The target was a kinase from Macrococcus, or possibly a single domain of it. The modelled binding site consisted mostly of loops, with a few residues from strands and a helix, and presented a mixture of aromatic and charged side chains.

Target sequence: MYFTLSHKTGKYIVEKIGDHPNGCLVQVINVINHPTQGDLHARKEVEGVFFHERKALSHLEKRIVDENLLKPYDGEVTDYVYSLKQALDKMTTKLNQEDTPFNQKSLSCLSQLKKDYETQYKTTF

Starting design, a 71-residue minibinder: QSWVIRMIRAVLNFMAREDDFSVGDLKRQFQRQLEQAGAADPAMFAELDRATDRASLERTFRRLRDRLLAQ

The two are predicted to dock like this:
């Protein structure tokens, strides 16, 4: 049984793998939306702030979540790394629609994250 | 306030609000941002490198902030 889950600006397909007293135990199967970059509490600021690189949840990463956060998903799933590449491409395309300092810094973060993902998943991004 | 003190405060605020981050990733990101701003400090980086968990990293950042404020 698959579900969609939003987690800090990112959106994922997850699989429920058990019950837990504090909610549902799920694991990450696909990335639908990659997390936005930067500090969510210092919105649109680039200079003089810590501009955080935000990774997508990892393949088969486990979390206990409130059942109310899970929306049933009956569509297809794909290879996790493939879904991550697609989510990165989608975000890159969106960021390139406008040339702002914030978007340029976000693209720089994604470039660095791609290097981290290459190491983690042993493939090119 | 100097730019470095402001960055340390921003990182401490991030650590207080986030429960889900890698200590190693945070250290690398902080060091890279200081390098990009021309504020690389090898002694500070060595001190940060010795902090390997959340509590010790937080204490190290607070110590660095206090030291800079005392100048």
């Amino acid at each position: 049984m698959y579900f969609t889950l939003s987690h800090k600006t990112g959106k994922y397909i997850v699989e429920k793998i058990g019950d837990h007293p504090n909610g549902c135990l799920v694991q990450v199967i696909n990335v639908i939306n990659h997390p936005t970059q930067g500090d969510l509490h210092a919105r649109k600021e680039v200079e003089g702030v810590f501009f955080h690189e935000r990774k997508a949840l990892s393949h088969l990463e486990k979390r206990i979540v409130d059942e109310n956060l899970l929306k049933p998903y009956d569509g297809e799933v794909t290879d996790y790394v493939y879904s991550l590449k697609q989510a990165l491409d989608k975000m890159t395309t969106k960021l390139n629609q406008e040339d702002t300092p914030f978007n340029q810094k976000s693209l720089s973060c994604l470039s660095q994250l791609k290097k981290d993902y290459e190491t983690q998943y042993k493939t090119t991004f | 306030q100097s730019w470095v003190i402001r960055m340390i405060r921003a990182v401490l605020n991030f650590m207080a609000r986030e429960d889900d981050f890698s200590v190693g990733d945070l250290k690398r990101q902080f060091q890279r941002q200081l390098e990009q701003a021309g504020a690389a400090d090898p002694a500070m980086f060595a001190e940060l490198d010795r902090a390997t968990d959340r509590a010790s990293l937080e204490r190290t950042f607070r110590r660095l902030r206090d030291r800079l404020l005392a100048q």

All structures were computed, and the effect of each replacement was judged from the predicted interface rather than measured.

In the starting model, binder residues Met7, Ala10, Val11 and Phe14 of helix 1 and Leu26, Gln29 and Gln33 of helix 2 gathered around target Phe50. Glu18, Asp19 and Asp20, in the binder's connecting loop, faced target Lys8, Arg54 and Arg63, while binder Arg17 and Arg32 paired with target Asp39 and Glu53, respectively. Each variant was made from the best design so far and compared with it, and replacements were carried forward only where stated.

The first variant combined Phe14Leu with Gln36Arg, and its predicted affinity was essentially unchanged. Leucine still lay against target Phe50 and His52, while the new arginine in helix 2 only grazed target Ser108 and Gln112. Binder Gln29 lost its hydrogen bond to target His52 without an evident net cost.

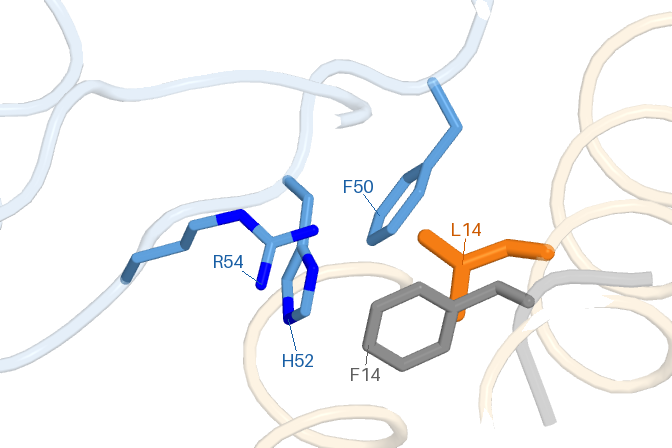
Phe14Leu beside target Phe50, His52 and Arg54, with the old side chain in gray, the new one in orange and target residues in blue. Each close-up shows one of several predicted models, with close polar atoms joined by dashes; the text counts only contacts that most of the models share.

Asp25Ser with Arg32Tyr, both in helix 2, gave a poorer predicted binder. The aspartate had merely brushed target Lys55, but the arginine had formed a salt bridge with target Glu53 and rested against target Gln112. The variant could not be placed reliably on the target. Loss of the charge pair was a plausible cause, although the two replacements were not separated.

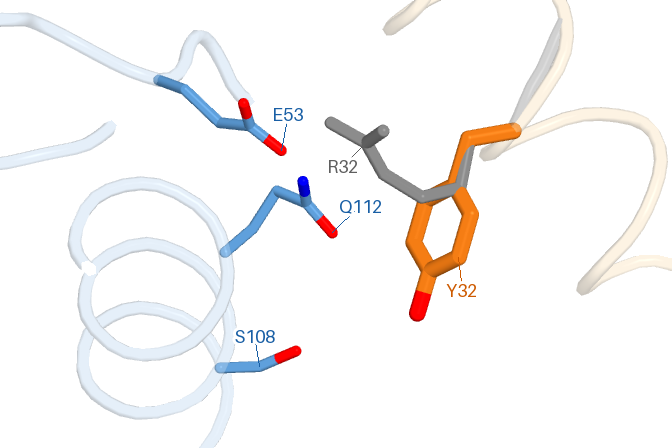
Arg32Tyr, overlaid on the earlier design's pose, with target Glu53, Ser108 and Gln112.

Gln31Lys was predicted to be harmless. Neither side chain at this helix 2 position engaged the target consistently, which probably explained the tolerance of an added charge. Binder Met7 lost touch with target Val49, with no apparent consequence.

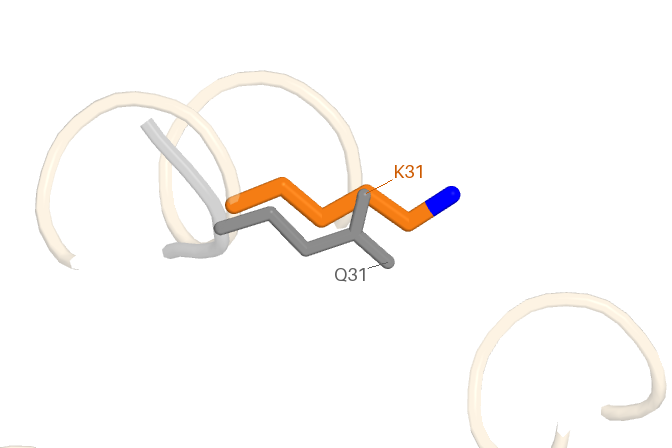
Gln31Lys, with no target residue near enough to be drawn.

Asp19Tyr left the modelled interaction about as strong as before. The loop aspartate's salt bridge to target Lys8 disappeared, and tyrosine found no lasting partner. New hydrogen bonds from the backbones of binder Arg17 and Asp20 to target His41 and Lys8, respectively, may have compensated.

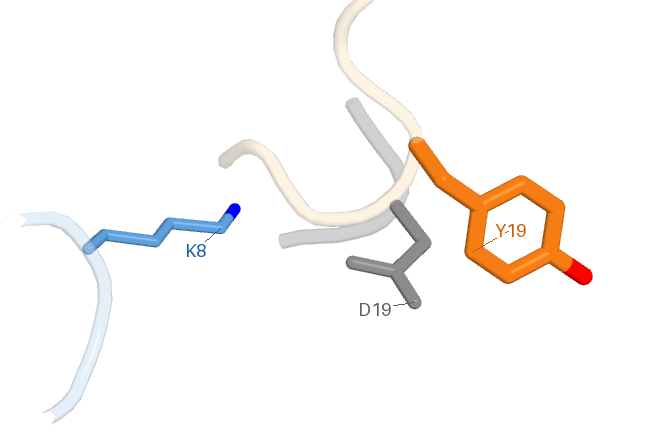
Asp19Tyr and target Lys8.

Gln33Arg together with Asp53Gly raised the predicted affinity, and this variant became the best design so far. In helix 2, arginine preserved the glutamine's contact with target Phe50 and its hydrogen bond to the backbone of target Phe51, and added a salt bridge to target Glu53. Binder position 53, in a loop, had no regular partner before or after. Elsewhere, binder Arg17 gained a backbone hydrogen bond to target His41. The new charge pair may have helped, but neither replacement was tested alone.

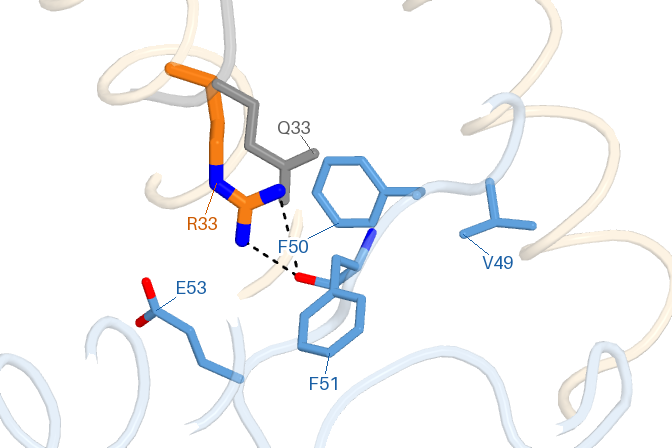
Gln33Arg with target Val49, Phe50, Phe51 and Glu53.

Arg32Ala made the modelled interaction much weaker. Alanine could supply neither the salt bridge to target Glu53 nor the reach to target Gln112, and the binder's placement became uncertain. This single replacement suggested that binder Arg32 was an anchor for which the neighbouring Arg33 could not substitute.

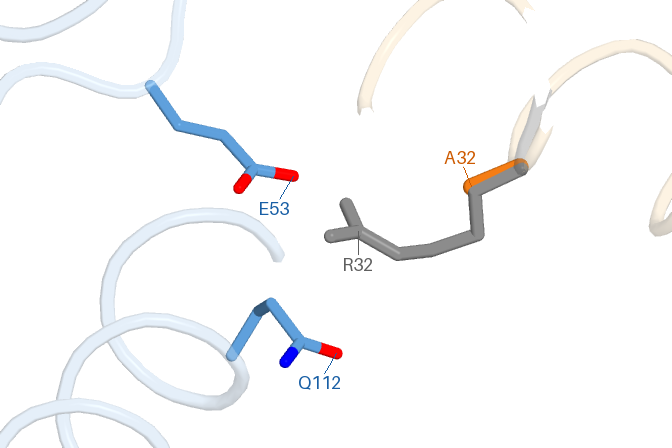
Arg32Ala, overlaid on the earlier design's pose, with target Glu53 and Gln112.

The predicted effect of Leu26Val was positive, and it was carried forward. Both side chains met target Phe50 from helix 2, while binder Met7 ceased to press on that ring and binder Asp20 rearranged its contacts with target His7 and Lys8. The smaller valine may have let the ring settle better between the helices, although the contacts alone did not establish this.

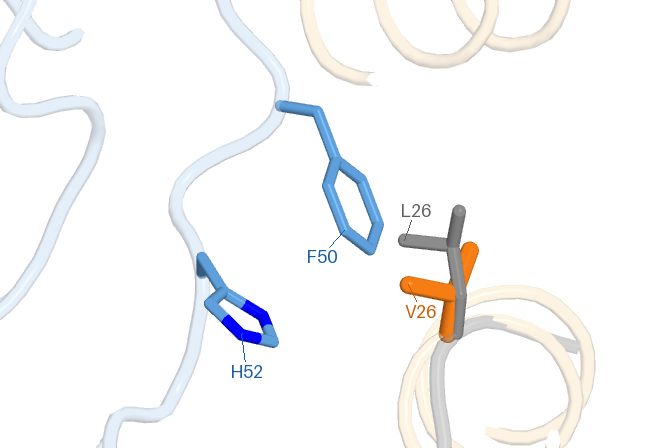
Leu26Val with target Phe50 and His52.

Met7Gln with Glu35Arg produced a far better predicted binder, which became the best design so far. The methionine in helix 1 had by then only skimmed target Phe50, and neither the new glutamine nor either residue at position 35 of helix 2 held a persistent target contact. Binder Phe14 now also touched target Asp39, and binder Asp20 exchanged a backbone hydrogen bond to target Lys8 for a hydrogen bond to target His7. These small shifts did not readily explain so large a gain.

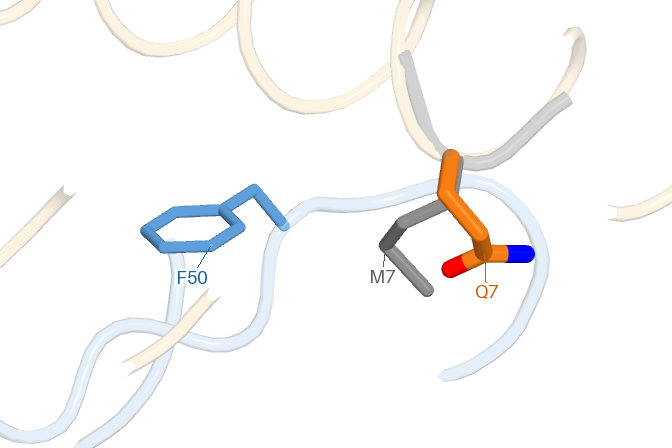
Met7Gln and target Phe50.

Arg33Lys was predicted to be very harmful. Although the positive charge remained, both the hydrogen bond to the backbone of target Phe51 and the salt bridge to target Glu53 were lost, and the lysine lay near target Lys105. Its single amino group apparently could not bridge the same partners, and repulsion may have added to the penalty.

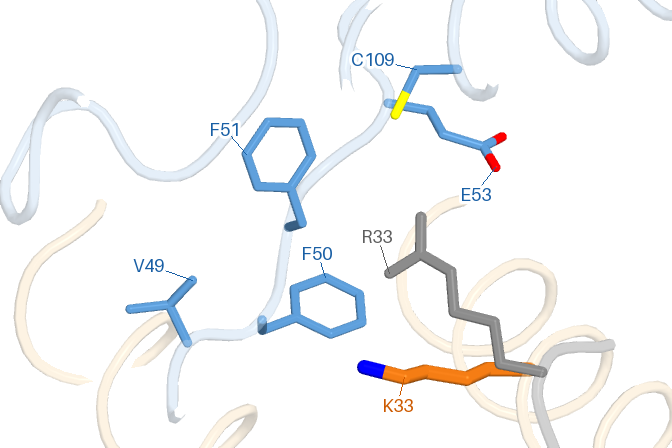
Arg33Lys with target Val49, Phe50, Phe51, Glu53 and Cys109.

With Val11Pro, predicted affinity was much lower. Proline still touched target Phe50, but binder Arg33 lost its links to target Phe51 and Glu53 and approached target Lys105. Proline lacks the amide hydrogen used in helical hydrogen bonding, so it may have distorted helix 1 and disturbed the seating of helix 2.

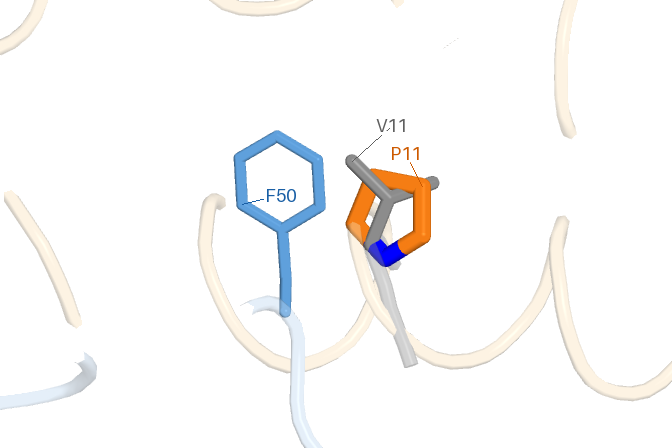
Val11Pro and target Phe50.

Phe14Asn combined with Asp20His had a strongly negative predicted effect. The phenylalanine had lain against target Asp39, Phe50 and His52, and the aspartate had bonded to target His7 and paired with target Arg63. No dependable binding arrangement emerged, and the loss of hydrophobic surface could not be distinguished from the loss of charge.

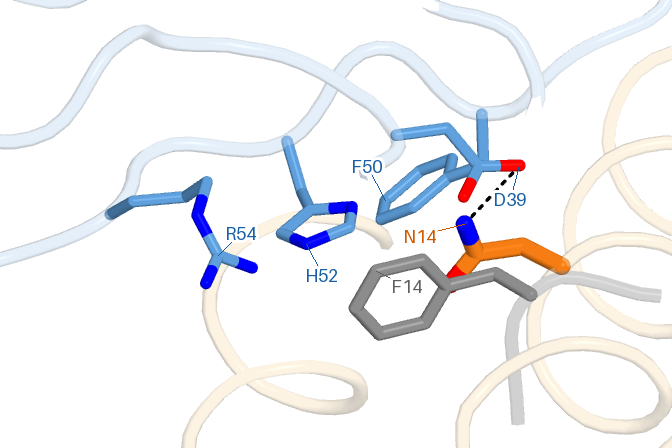
Phe14Asn with target Asp39, Phe50, His52 and Arg54.

The variant bearing Ala10Ser and Arg32His was a much poorer predicted binder. Its position on the target was unresolved. Serine put a hydroxyl where alanine had met target Val49 and Phe50, while histidine, shorter than arginine and mostly neutral, was ill suited to pairing with target Glu53. Given the Arg32Ala result, the second replacement could have been sufficient.

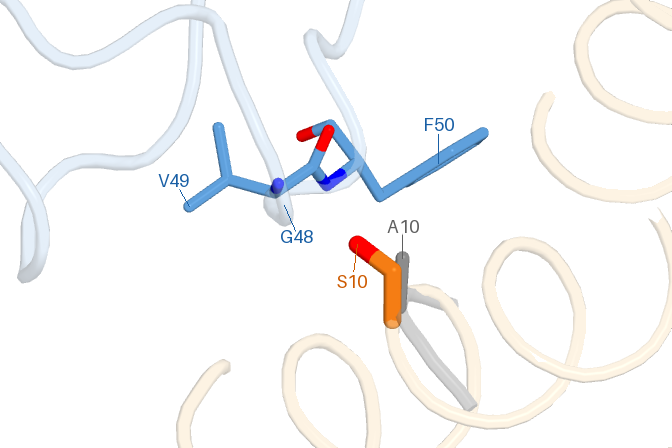
Ala10Ser with target Gly48, Val49 and Phe50.

Phe14Leu paired with Glu18Val greatly weakened the modelled interaction. Leucine retained the phenylalanine's partners, but valine gave up the loop's salt bridge to target Arg54 and made a backbone hydrogen bond to target His41 instead. The bridge from binder Asp19 to target Lys8 also vanished. The earlier tolerance of Phe14Leu pointed toward Glu18Val as the cause, though that result came from a different background.

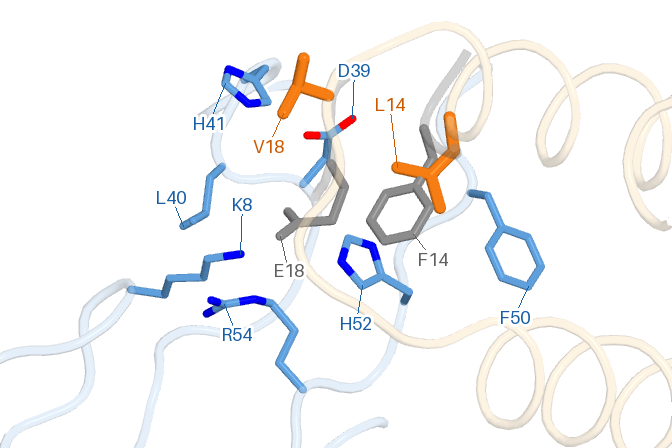
Phe14Leu and Glu18Val with target Lys8, Asp39, His41, Phe50, His52 and Arg54.

Arg17Asn with Arg32Ile sharply lowered the predicted affinity. Binder Arg17, in helix 1, had rested on target His41 and hydrogen-bonded to it, and binder Arg32 had paired with target Glu53. As with the other replacements of Arg32, the complex could not be modelled with confidence, which left the contribution of Arg17Asn unknown.

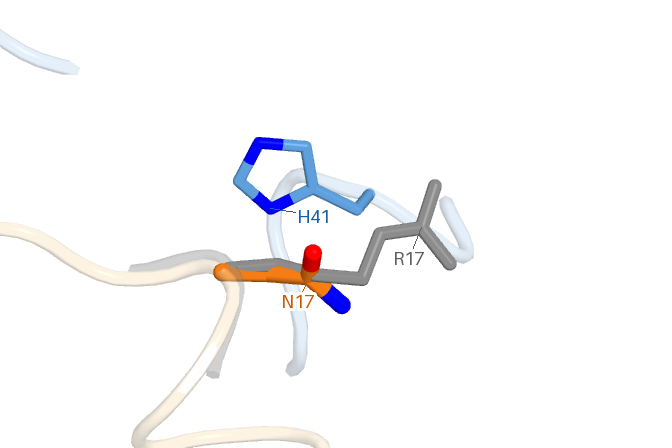
Arg17Asn and target His41.

Gln29Glu was predicted to be severely harmful. From helix 2, the glutamine had contacted target Phe50 and Glu53 and hydrogen-bonded to target His52 and the backbone of target Glu53. The variant had no well-defined placement. Glutamate has nearly the same shape, but its charged side chain cannot donate a hydrogen bond and was probably repelled by target Glu53.

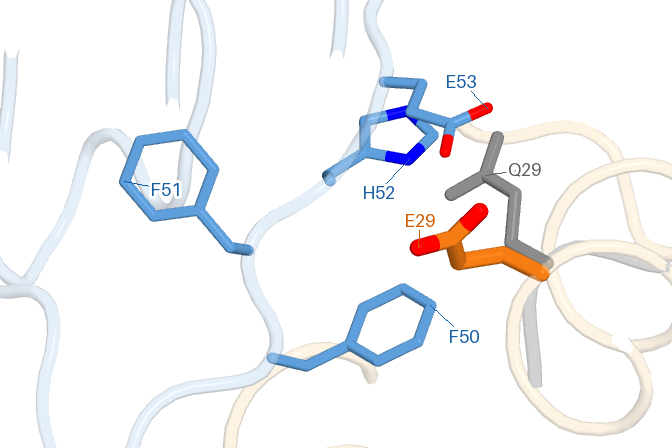
Gln29Glu, overlaid on the earlier design's pose, with target Phe50, Phe51, His52 and Glu53.

Asp20Arg with Arg33Gln had a roughly neutral predicted effect. Binder position 20 lost its bonds to target His7 and Arg63, brought a positive charge near the latter, and gained a backbone hydrogen bond to target Lys8. The glutamine at position 33 lacked the arginine's links to target Phe51 and Glu53. Binder Gln29 may have compensated by bonding to the backbone of target Phe51 and leaning on target His52, but the contacts did not fully account for the tolerance.

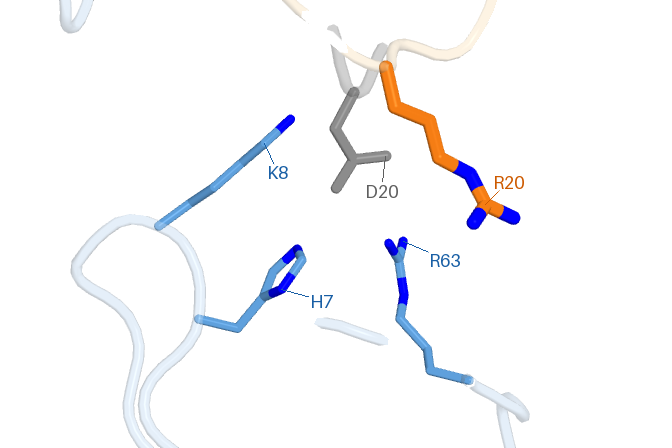
Asp20Arg with target His7, Lys8 and Arg63.

Val11Met and Phe14Ser together made a far poorer predicted binder. Methionine reached target Phe50 and His52, whereas serine hydrogen-bonded to target His52 but lacked the phenylalanine's contacts with target Asp39 and Phe50. The binder loop also lost its salt bridge to target Lys8 and its hydrogen bond to target His7. The added bulk at position 11 seemingly did not make up for the missing ring.

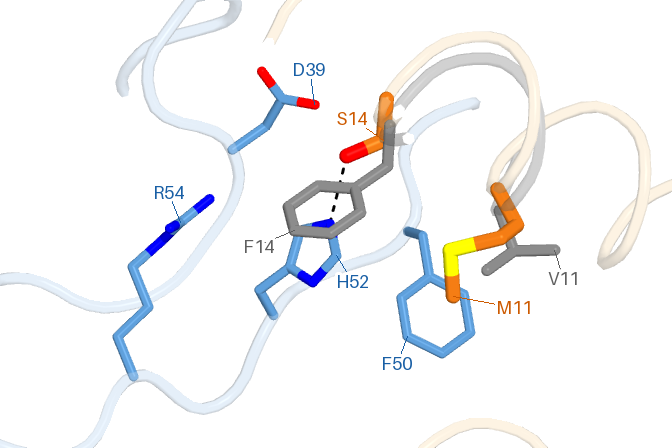
Phe14Ser and Val11Met with target Asp39, Phe50, His52 and Arg54.

With Arg17His and Val26Met, the modelled interaction became weaker. Histidine kept most of the arginine's contacts with target His41 but not the hydrogen bond to that residue's backbone, and methionine still met target Phe50. Either the missing bond or the return of a larger side chain at binder position 26 could have been responsible.

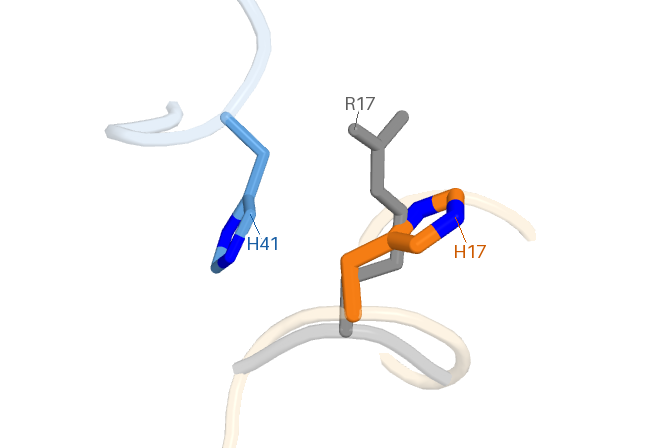
Arg17His and target His41.

Val11Pro with Arg17Lys had a large negative predicted effect. Proline remained against target Phe50 and lysine against target His41, though without the arginine's hydrogen bond to the target backbone. Binder Phe14 parted from target Asp39, and binder Arg33 from target Phe51 and Glu53. The latter losses echoed Val11Pro alone, suggesting that proline accounted for much of the decline.

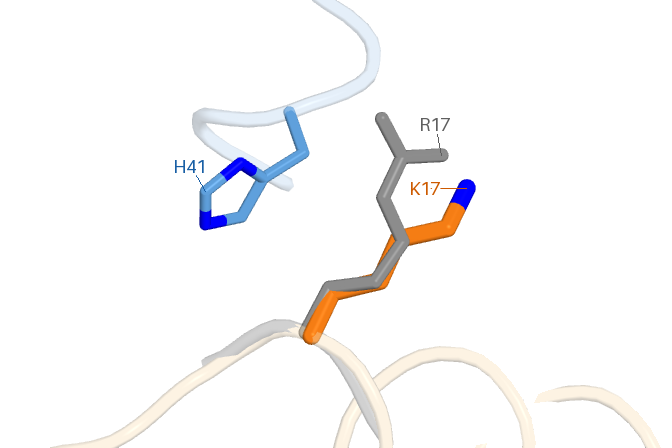
Arg17Lys and target His41.

The best design overall carried Met7Gln, Leu26Val, Gln33Arg, Glu35Arg and Asp53Gly. It was a far better predicted binder than the starting design, and its interface was modelled with confidence.

Final sequence: QSWVIRQIRAVLNFMAREDDFSVGDVKRQFQRRLRQAGAADPAMFAELDRATGRASLERTFRRLRDRLLAQ

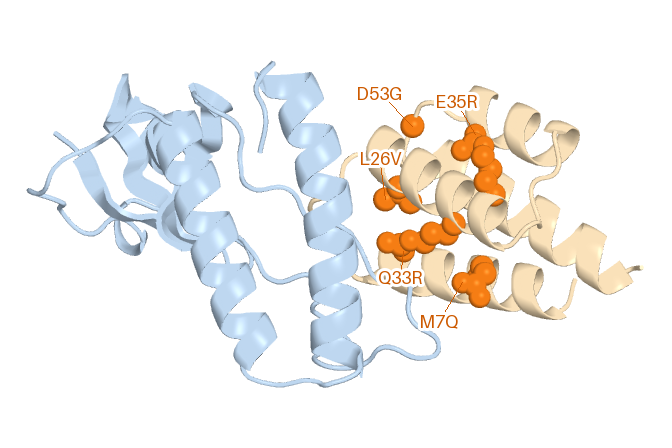
The whole final complex, with the target in pale blue, the binder in pale orange and side chains that differ from the start as orange spheres.

Taken together, the predictions favored a nonpolar cradle for target Phe50, built from binder Ala10, Val11, Phe14 and Val26. Valine fared better than leucine at position 26, and position 14 appeared to need a sizeable hydrophobic side chain. Beside this cradle, the clearest preferences were for a neutral amide at binder position 29, bonding to target His52 and the backbone of target Glu53, and for arginine at position 32, paired with that glutamate. Arginine also suited binder position 33, where glutamine was tolerated in one combination. Evidence for keeping binder Arg17 against target His41 and binder Glu18 against target Arg54 came only from paired replacements, as did the benefit of binder Gln7 and Arg35, while positions 19, 20 and 31 seemed more permissive. The predictions argued against proline at binder position 11, glutamate at 29, lysine at 33, removal of Arg32 and, less directly, a small polar residue at 14.